Scientist: The target is a muconolactone isomerase domain-containing protein from a Chloroflexota bacterium, and the binder is an antibody Fv.

Target: MRFLTTETLKAPPTAEVQALMPAELAKVKELTEQGLVSAFYIAADRSGAWMVWNVDSQAALEELHNTLPLHPYLNSEITVLAEEM

Starting design: VH: DVQLQESGPSLVKPSQTLSLTCSVTGDPSLANVLSWIRKFPGNRLEYMGYVSYDGDTYYNPSLKSRISITRDTSKNQYYLDLNSVTTEDTATYYCANGGREYWGQGTLVTVSA VL: DIVLTQSPATLSVTPGNSVSLSCRASQSIDDYLHWYQQKSHESPRLLIKFASELESGIPSRFSGSGSGTDFTLSINSVETEDFGMYFCQQLDSDPLTFGGGTKLEIK

Backbone model:
């Protein structure tokens, strides 16, 4: 199944959030290499990000999303995308 | 599986610059950000700041313009410089990754005349 | 700066008993709080992330709870290797700050 997550920060970024950004990007790269994430976009002003996930269910998505270092600092909206399978 | 190790002098005189090195080995994705934390006598911990692999920095305002944190990516080394030290800078200095899952062993620096 | 007040300063316990350590924040920090253990002559060890999330490799006798301003670290059935210092750290606001610590010692 394909999902879109829309990510926004809960609050303006702190030093903690900024310090975790490199680990976030490394985790996204790992998920991309595994084929679990197929697209990752960041707004030019850094106000938001979008990810396209290729996973078996929303429960599987939520489990993987919880592994993102920035997960506790993000508001995330999940949209089910049309699938061609 | 990243390892961090602090090194540098154990004794520094007042008004001098305290200079420490953190050497990083293992998976570089686990240490993309390197933080410095110190523990004073009496067990008080202070977060000093960080540098990221792309050179972004954060410094605790309590250290004002005395602190500089830098890196050398070719050596996988990170550096702490603290200028104009006083005896109140006597502490054990630790380096840690951004999420603080991995810490060096700590190095005691004594500032004494 | 956000002040974290840990209490008690020292806690004496007989191994096998359970204890709770308190960390109170000067303003709401939601669940943005970590707990660390530091034994004598060792580096701090991350125990609990975000008030309640157990770090990988930490024994399940450790648990964390709380949100907002009042946080608790619990150790169920204290073992002899658990004695040492415990620190909380807030991740909500700059500068990042630590509590003053609680010393857990044998009764």
């Amino acid at each position: 199944m394909r999902f879109l997550t829309t990510e926004t920060l809960k609050a303006p970024p702190t030093a903690e959030v900024q310090a975790l950004m490199p680990a976030e990007l490394a985790k996204v790269k790992e998920l991309t290499e595994q084929g679990l994430v197929s697209a990752f976009y960041i707004a030019a002003d850094r106000s938001g990000a979008w990810m396209v996930w290729n996973v078996d269910s929303q429960a599987a998505l939520e489990e993987l999303h919880n592994t993102l270092p920035l997960h506790p600092y993000l508001n995330s909206e999940i949209t089910v995308l049309a699938e061609e399978m | 599986d990243v390892q961090l190790q602090e090194s540098g002098p154990s004794l520094v005189k007042p008004s001098q610059t305290l200079s420490l090195t953190c050497s990083v080995t293992g998976d570089p994705s686990l240490a993309n950000v390197l933080s410095w934390i110190r523990k004073f006598p009496g067990n008080r911990l202070e977060y000093m700041g960080y540098v990221s692999y792309d050179g972004d920095t954060y410094y605790n305002p309590s250290l004002k313009s005395r602190i500089s944190i830098t890196r050398d990516t070719s050596k996988n080394q990170y550096y702490l410089d603290l200028n104009s030290v006083t005896t109140e800078d006597t502490a054990t200095y630790y380096c840690a990754n951004g999420g603080r899952e991995y810490w060096g062993q700590g190095t005691l620096v004594t500032v004494s005349a | 700066d956000i002040v974290l007040t840990q209490s008690p300063a020292t806690l004496s316990v007989t191994p096998g008993n359970s204890v709770s350590l308190s960390c109170r924040a000067s303003q709401s920090i939601d669940d943005y709080l970590h707990w660390y253990q530091q034994k004598s002559h060792e580096s701090p060890r991350l125990l609990i992330k975000f008030a309640s999330e157990l770090e990988s490799g930490i024994p399940s006798r450790f648990s964390g709870s709380g949100s907002g301003t009042d946080f608790t670290l619990s150790i169920n059935s204290v073992e002899t290797e658990d004695f040492g210092m415990y620190f909380c750290q807030q991740l909500d606001s700059d500068p990042l700050t630590f509590g003053g610590g609680t010393k857990l010692e044998i009764k």

How does it sit?

Colleague: Numbering each chain sequentially, heavy Asn32, Val33, Tyr50, Tyr53 and Tyr58 cover the target's helical stretch from Ala15 to Pro22, and heavy Arg100 forms a salt bridge with Glu16. Light Tyr32 and Phe50 rest on the target's Pro72–Tyr73 loop, while light Leu91, Asp94 and Leu96 meet Thr14 through Glu16. All structures and binding outcomes here are computed, not measured.

Scientist: What does heavy Y53K/light L96V do, in CDR-H2 and CDR-L3?

Colleague: It is expected to hurt. The tyrosine lay against target Pro22 and the leucine against Glu16, but the variant cannot be placed reliably. Either mutation could be responsible.

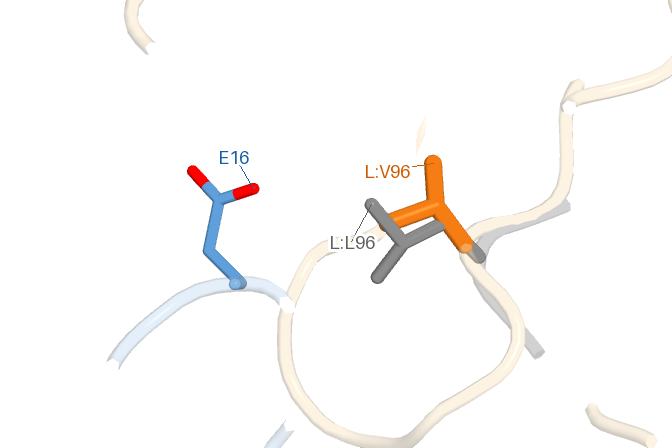
Light L96V near target Glu16, overlaid on the earlier pose, with the old side chain gray, the new one orange and target residues blue. Here and below, any dashes link polar atoms that lie close in one sampled model; the discussion ignores those that don't recur across predictions.

Scientist: And heavy G99H/light Y32H, in CDR-H3 and CDR-L1?

Colleague: Predicted affinity is higher, so this becomes the parent. The pose shifts. Heavy Gly99 only grazed target Leu20, whereas histidine packs against Pro72 and Tyr73, where light Tyr32 sat. Light His32 instead meets Ala11 and Pro12, and its position's backbone hydrogen bond moves from Pro72 to Lys10. Heavy Asn32 and Val33 leave Pro22 for Ala23 and Leu20, respectively. Engaging both target loops may explain the gain, though neither mutation can be credited alone.

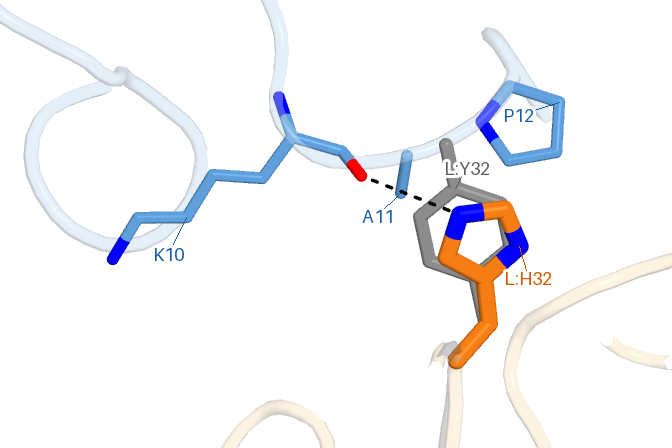
Light Y32H beside target Lys10, Ala11 and Pro12, with the old binder overlaid on the new pose.

Scientist: What about light L96K?

Colleague: The predicted effect is strongly negative. Leucine only brushed target Glu16, and although lysine might seem a natural partner, no reliable pose emerges. Perhaps a charge is hard to accommodate where the heavy and light chains usually meet.

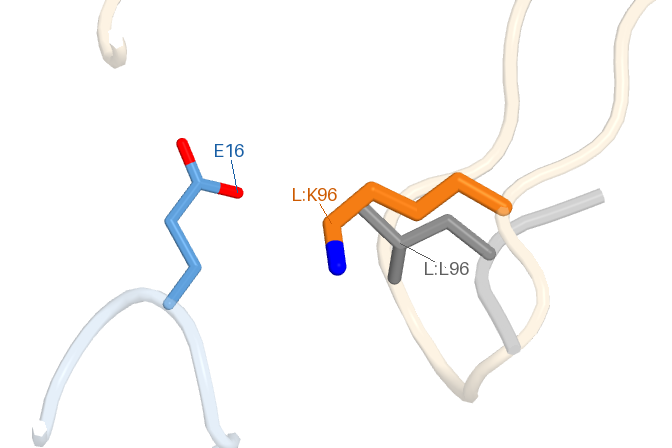
Light L96K near target Glu16.

Scientist: How does heavy Y58K, in CDR-H2, fare?

Colleague: It is less likely to bind, by the model. Tyrosine covered target Ala15, and with lysine the pose becomes uncertain. A flat ring plausibly shelters that methyl group better than a flexible, charged chain.

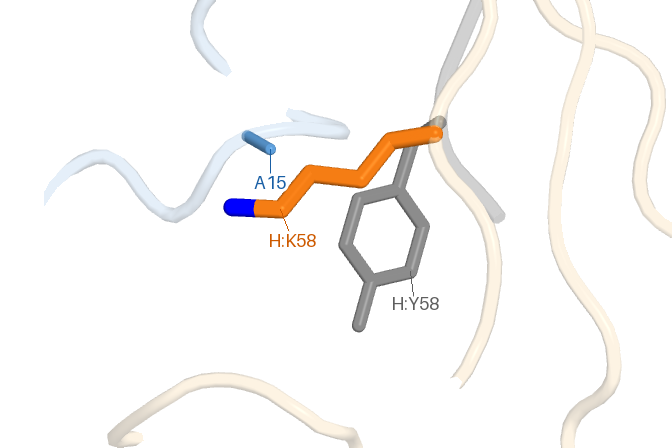
Heavy Y58K near target Ala15.

Scientist: And heavy Y50L, in the same loop?

Colleague: Predicted affinity is much higher, and the mutation is carried forward. Leucine gives up tyrosine's hydrogen bond to the target's Ala15 backbone but still packs on Ala15, Glu16 and Ala19. Heavy Ser52 now reaches Ala19, and light Asp94 gains packing on Ala15. The smaller nonpolar side chain probably lets its neighbors settle against the helix.

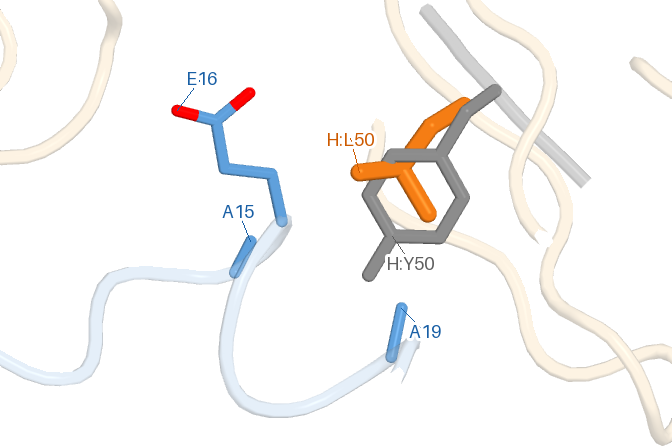
Heavy Y50L against target Ala15, Glu16 and Ala19.

Scientist: What happens with light D92E, in CDR-L3?

Colleague: It is expected to hurt badly. Aspartate skimmed target Pro12 and Thr14, while glutamate skims only Thr14. The pose shifts: heavy Val33 trades Leu20 for Pro22, heavy Leu50 trades Glu16 for Gln18, and heavy Asn32 loses Ala23. The charge is unchanged, so shape may matter, but these faint local contacts don't explain the shift.

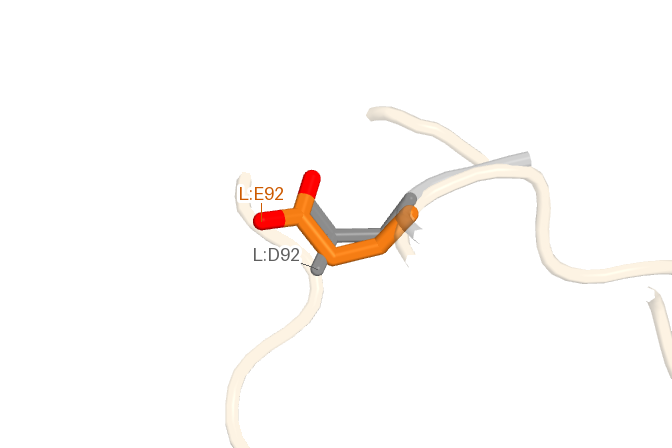
Light D92E, with the old binder overlaid on the new pose and no target residue close enough to draw.

Scientist: And light F50W/D92M, in CDR-L2 and CDR-L3?

Colleague: Predicted affinity is far lower. Tryptophan keeps phenylalanine's packing on target Lys10 and Tyr73, adding packing and a backbone hydrogen bond at Pro72. Methionine reaches Ala11. However, light Glu53 loses its salt bridge to Lys10, and light His32 loses Pro12. Those losses may outweigh the gains, with the blame unresolved between the mutations.

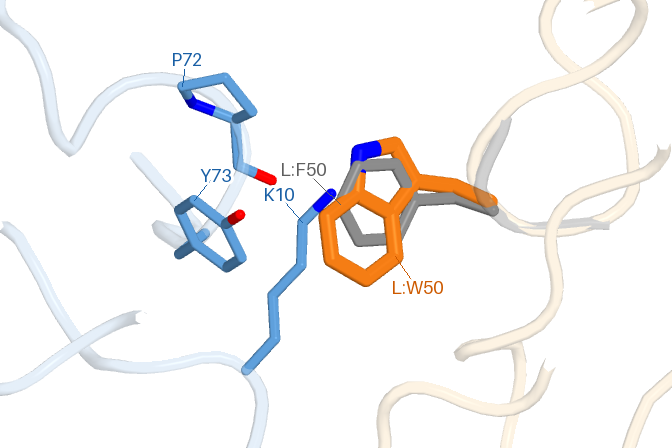
Light F50W beside target Lys10, Pro72 and Tyr73, with the old binder overlaid on the new pose.

Scientist: What does light D92I do?

Colleague: The predicted effect is negative. Isoleucine packs on target Ala11, which aspartate did not, but the pose shifts. Light His32 loses Pro12 and its hydrogen bond to Lys10, and heavy Leu50 loses Ala15. Reaching Ala11 from here seems to unsettle the histidine.

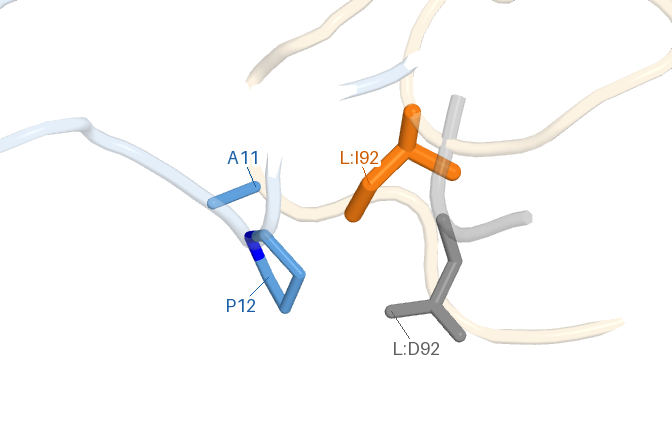
Light D92I near target Ala11 and Pro12.

Scientist: How about heavy G98A, in CDR-H3?

Colleague: It is expected to help, and it joins the parent. The backbone hydrogen bond to target Tyr73 remains, and the added methyl packs against Leu20. It probably fills a small hydrophobic gap, and may also steady the loop.

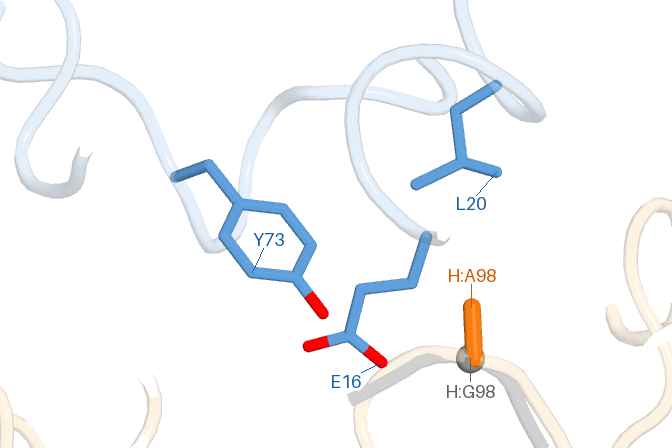
Heavy G98A among target Glu16, Leu20 and Tyr73.

Scientist: And light F50I/L91I?

Colleague: This variant is less likely to bind, by the model. Ile50 keeps target Lys10 but loses phenylalanine's contact with Tyr73. Ile91, like leucine, only skirts the target. Light His32 also loses Ala11, and light Asp94 its packing on Ala15. The missing aromatic contact is a plausible cause, but it isn't isolated.

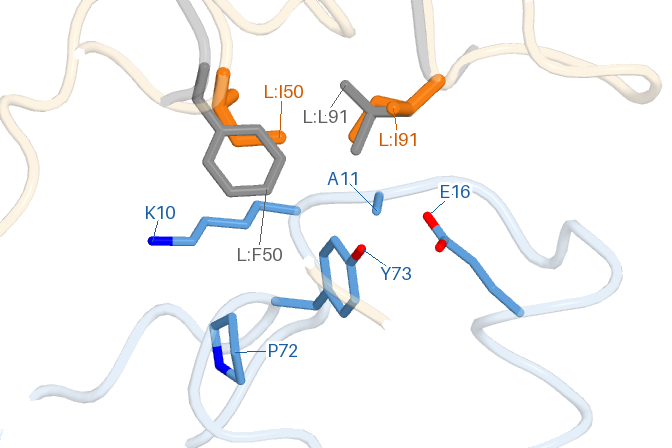
Light F50I/L91I near target Lys10, Ala11, Glu16, Pro72 and Tyr73.

Scientist: What about heavy N32P/light D92H, in CDR-H1 and CDR-L3?

Colleague: Predicted affinity is about the same, so the parent stays. Proline packs on target Ala23 as asparagine did, and histidine grazes Pro12 and Thr14 as aspartate did.

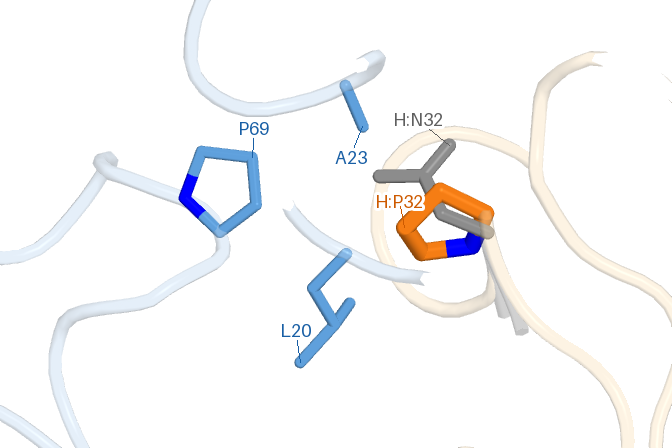
Heavy N32P near target Leu20, Ala23 and Pro69.

Scientist: And heavy Y53S?

Colleague: The predicted effect is neutral, and the parent keeps tyrosine. The ring rested on target Pro22 and Ala23, which serine scarcely reaches. That packing apparently contributes little in this parent.

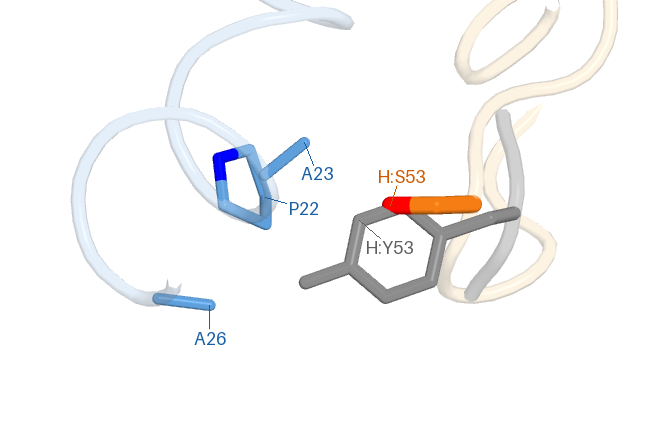
Heavy Y53S near target Pro22, Ala23 and Ala26.

Scientist: How does heavy V33W, in CDR-H1, fare?

Colleague: Predicted affinity is lower. Valine sat on target Ala19 and Leu20, while tryptophan keeps Leu20 but swaps Ala19 for Glu16. The large ring may fit this close-packed helix face poorly.

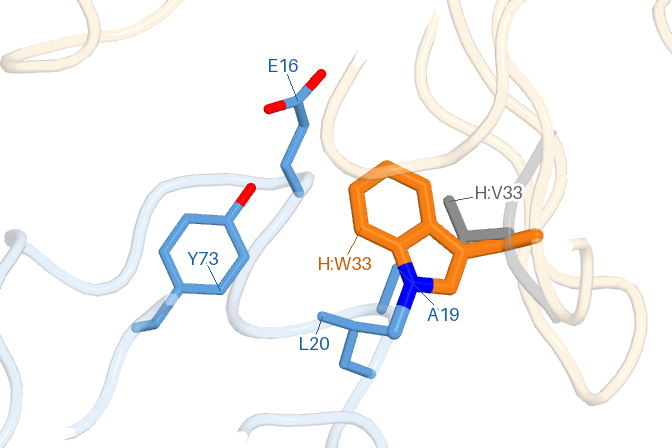
Heavy V33W among target Glu16, Ala19, Leu20 and Tyr73.

Scientist: And light L91V?

Colleague: It is expected to hurt. Leucine lightly bordered target Ala11, Pro12, Thr14, Glu16 and Tyr73, but valine approaches only Ala11 and Thr14. The shorter side chain may leave a gap.

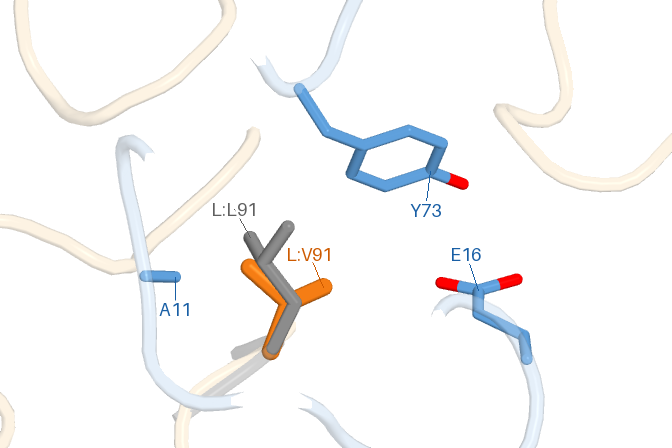
Light L91V near target Ala11, Glu16 and Tyr73.

Scientist: What does light D92H do alone?

Colleague: Predicted affinity is essentially unchanged, and aspartate stays. Both residues just brush target Pro12 and Thr14, so the negative charge appears dispensable. This suggests heavy N32P was roughly neutral too.

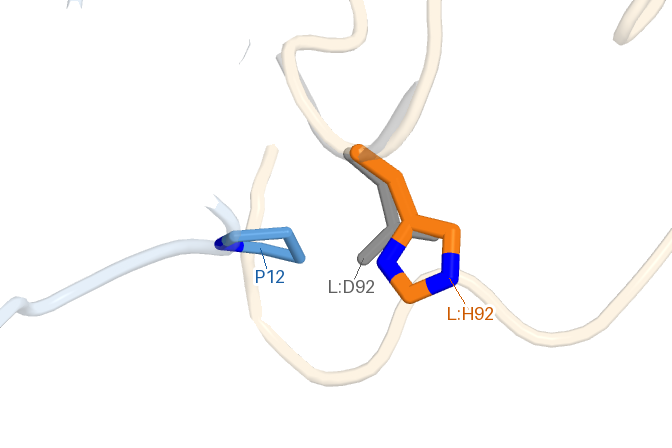
Light D92H near target Pro12.

Scientist: Which design is best overall?

Colleague: The one with heavy Y50L/G98A/G99H and light Y32H. Its predicted affinity is far above the start's, and its modelled interface is confident.

Final design: VH: DVQLQESGPSLVKPSQTLSLTCSVTGDPSLANVLSWIRKFPGNRLEYMGLVSYDGDTYYNPSLKSRISITRDTSKNQYYLDLNSVTTEDTATYYCANAHREYWGQGTLVTVSA VL: DIVLTQSPATLSVTPGNSVSLSCRASQSIDDHLHWYQQKSHESPRLLIKFASELESGIPSRFSGSGSGTDFTLSINSVETEDFGMYFCQQLDSDPLTFGGGTKLEIK

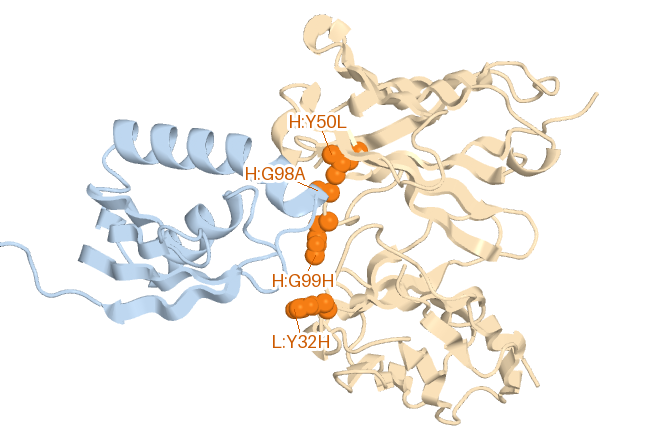
The final complex, with the target pale blue, the binder pale orange and side chains that differ from the start as orange spheres.

Scientist: So what does this target want?

Colleague: The predictions favor modest nonpolar side chains against its Ala15–Leu20 helix face: heavy Val33, Leu50 and Ala98, with the ring of heavy Tyr58 over Ala15. They favor rings on its loops, with heavy His99 on Pro72 and Tyr73, light Phe50 on Lys10 and Tyr73, and light His32 along Lys10 through Pro12. The favored design also pairs heavy Arg100 with target Glu16 and light Glu53 with Lys10, while light Asp94 hydrogen-bonds to the Ala15 backbone. Heavy 32 and 53 allow some change.

They disfavor lysine at heavy 58 or light 96, tryptophan at heavy 33, valine at light 91, and glutamate or isoleucine at light 92, where aspartate and histidine both fit. An added contact seems worthwhile only when the surrounding interface stays intact.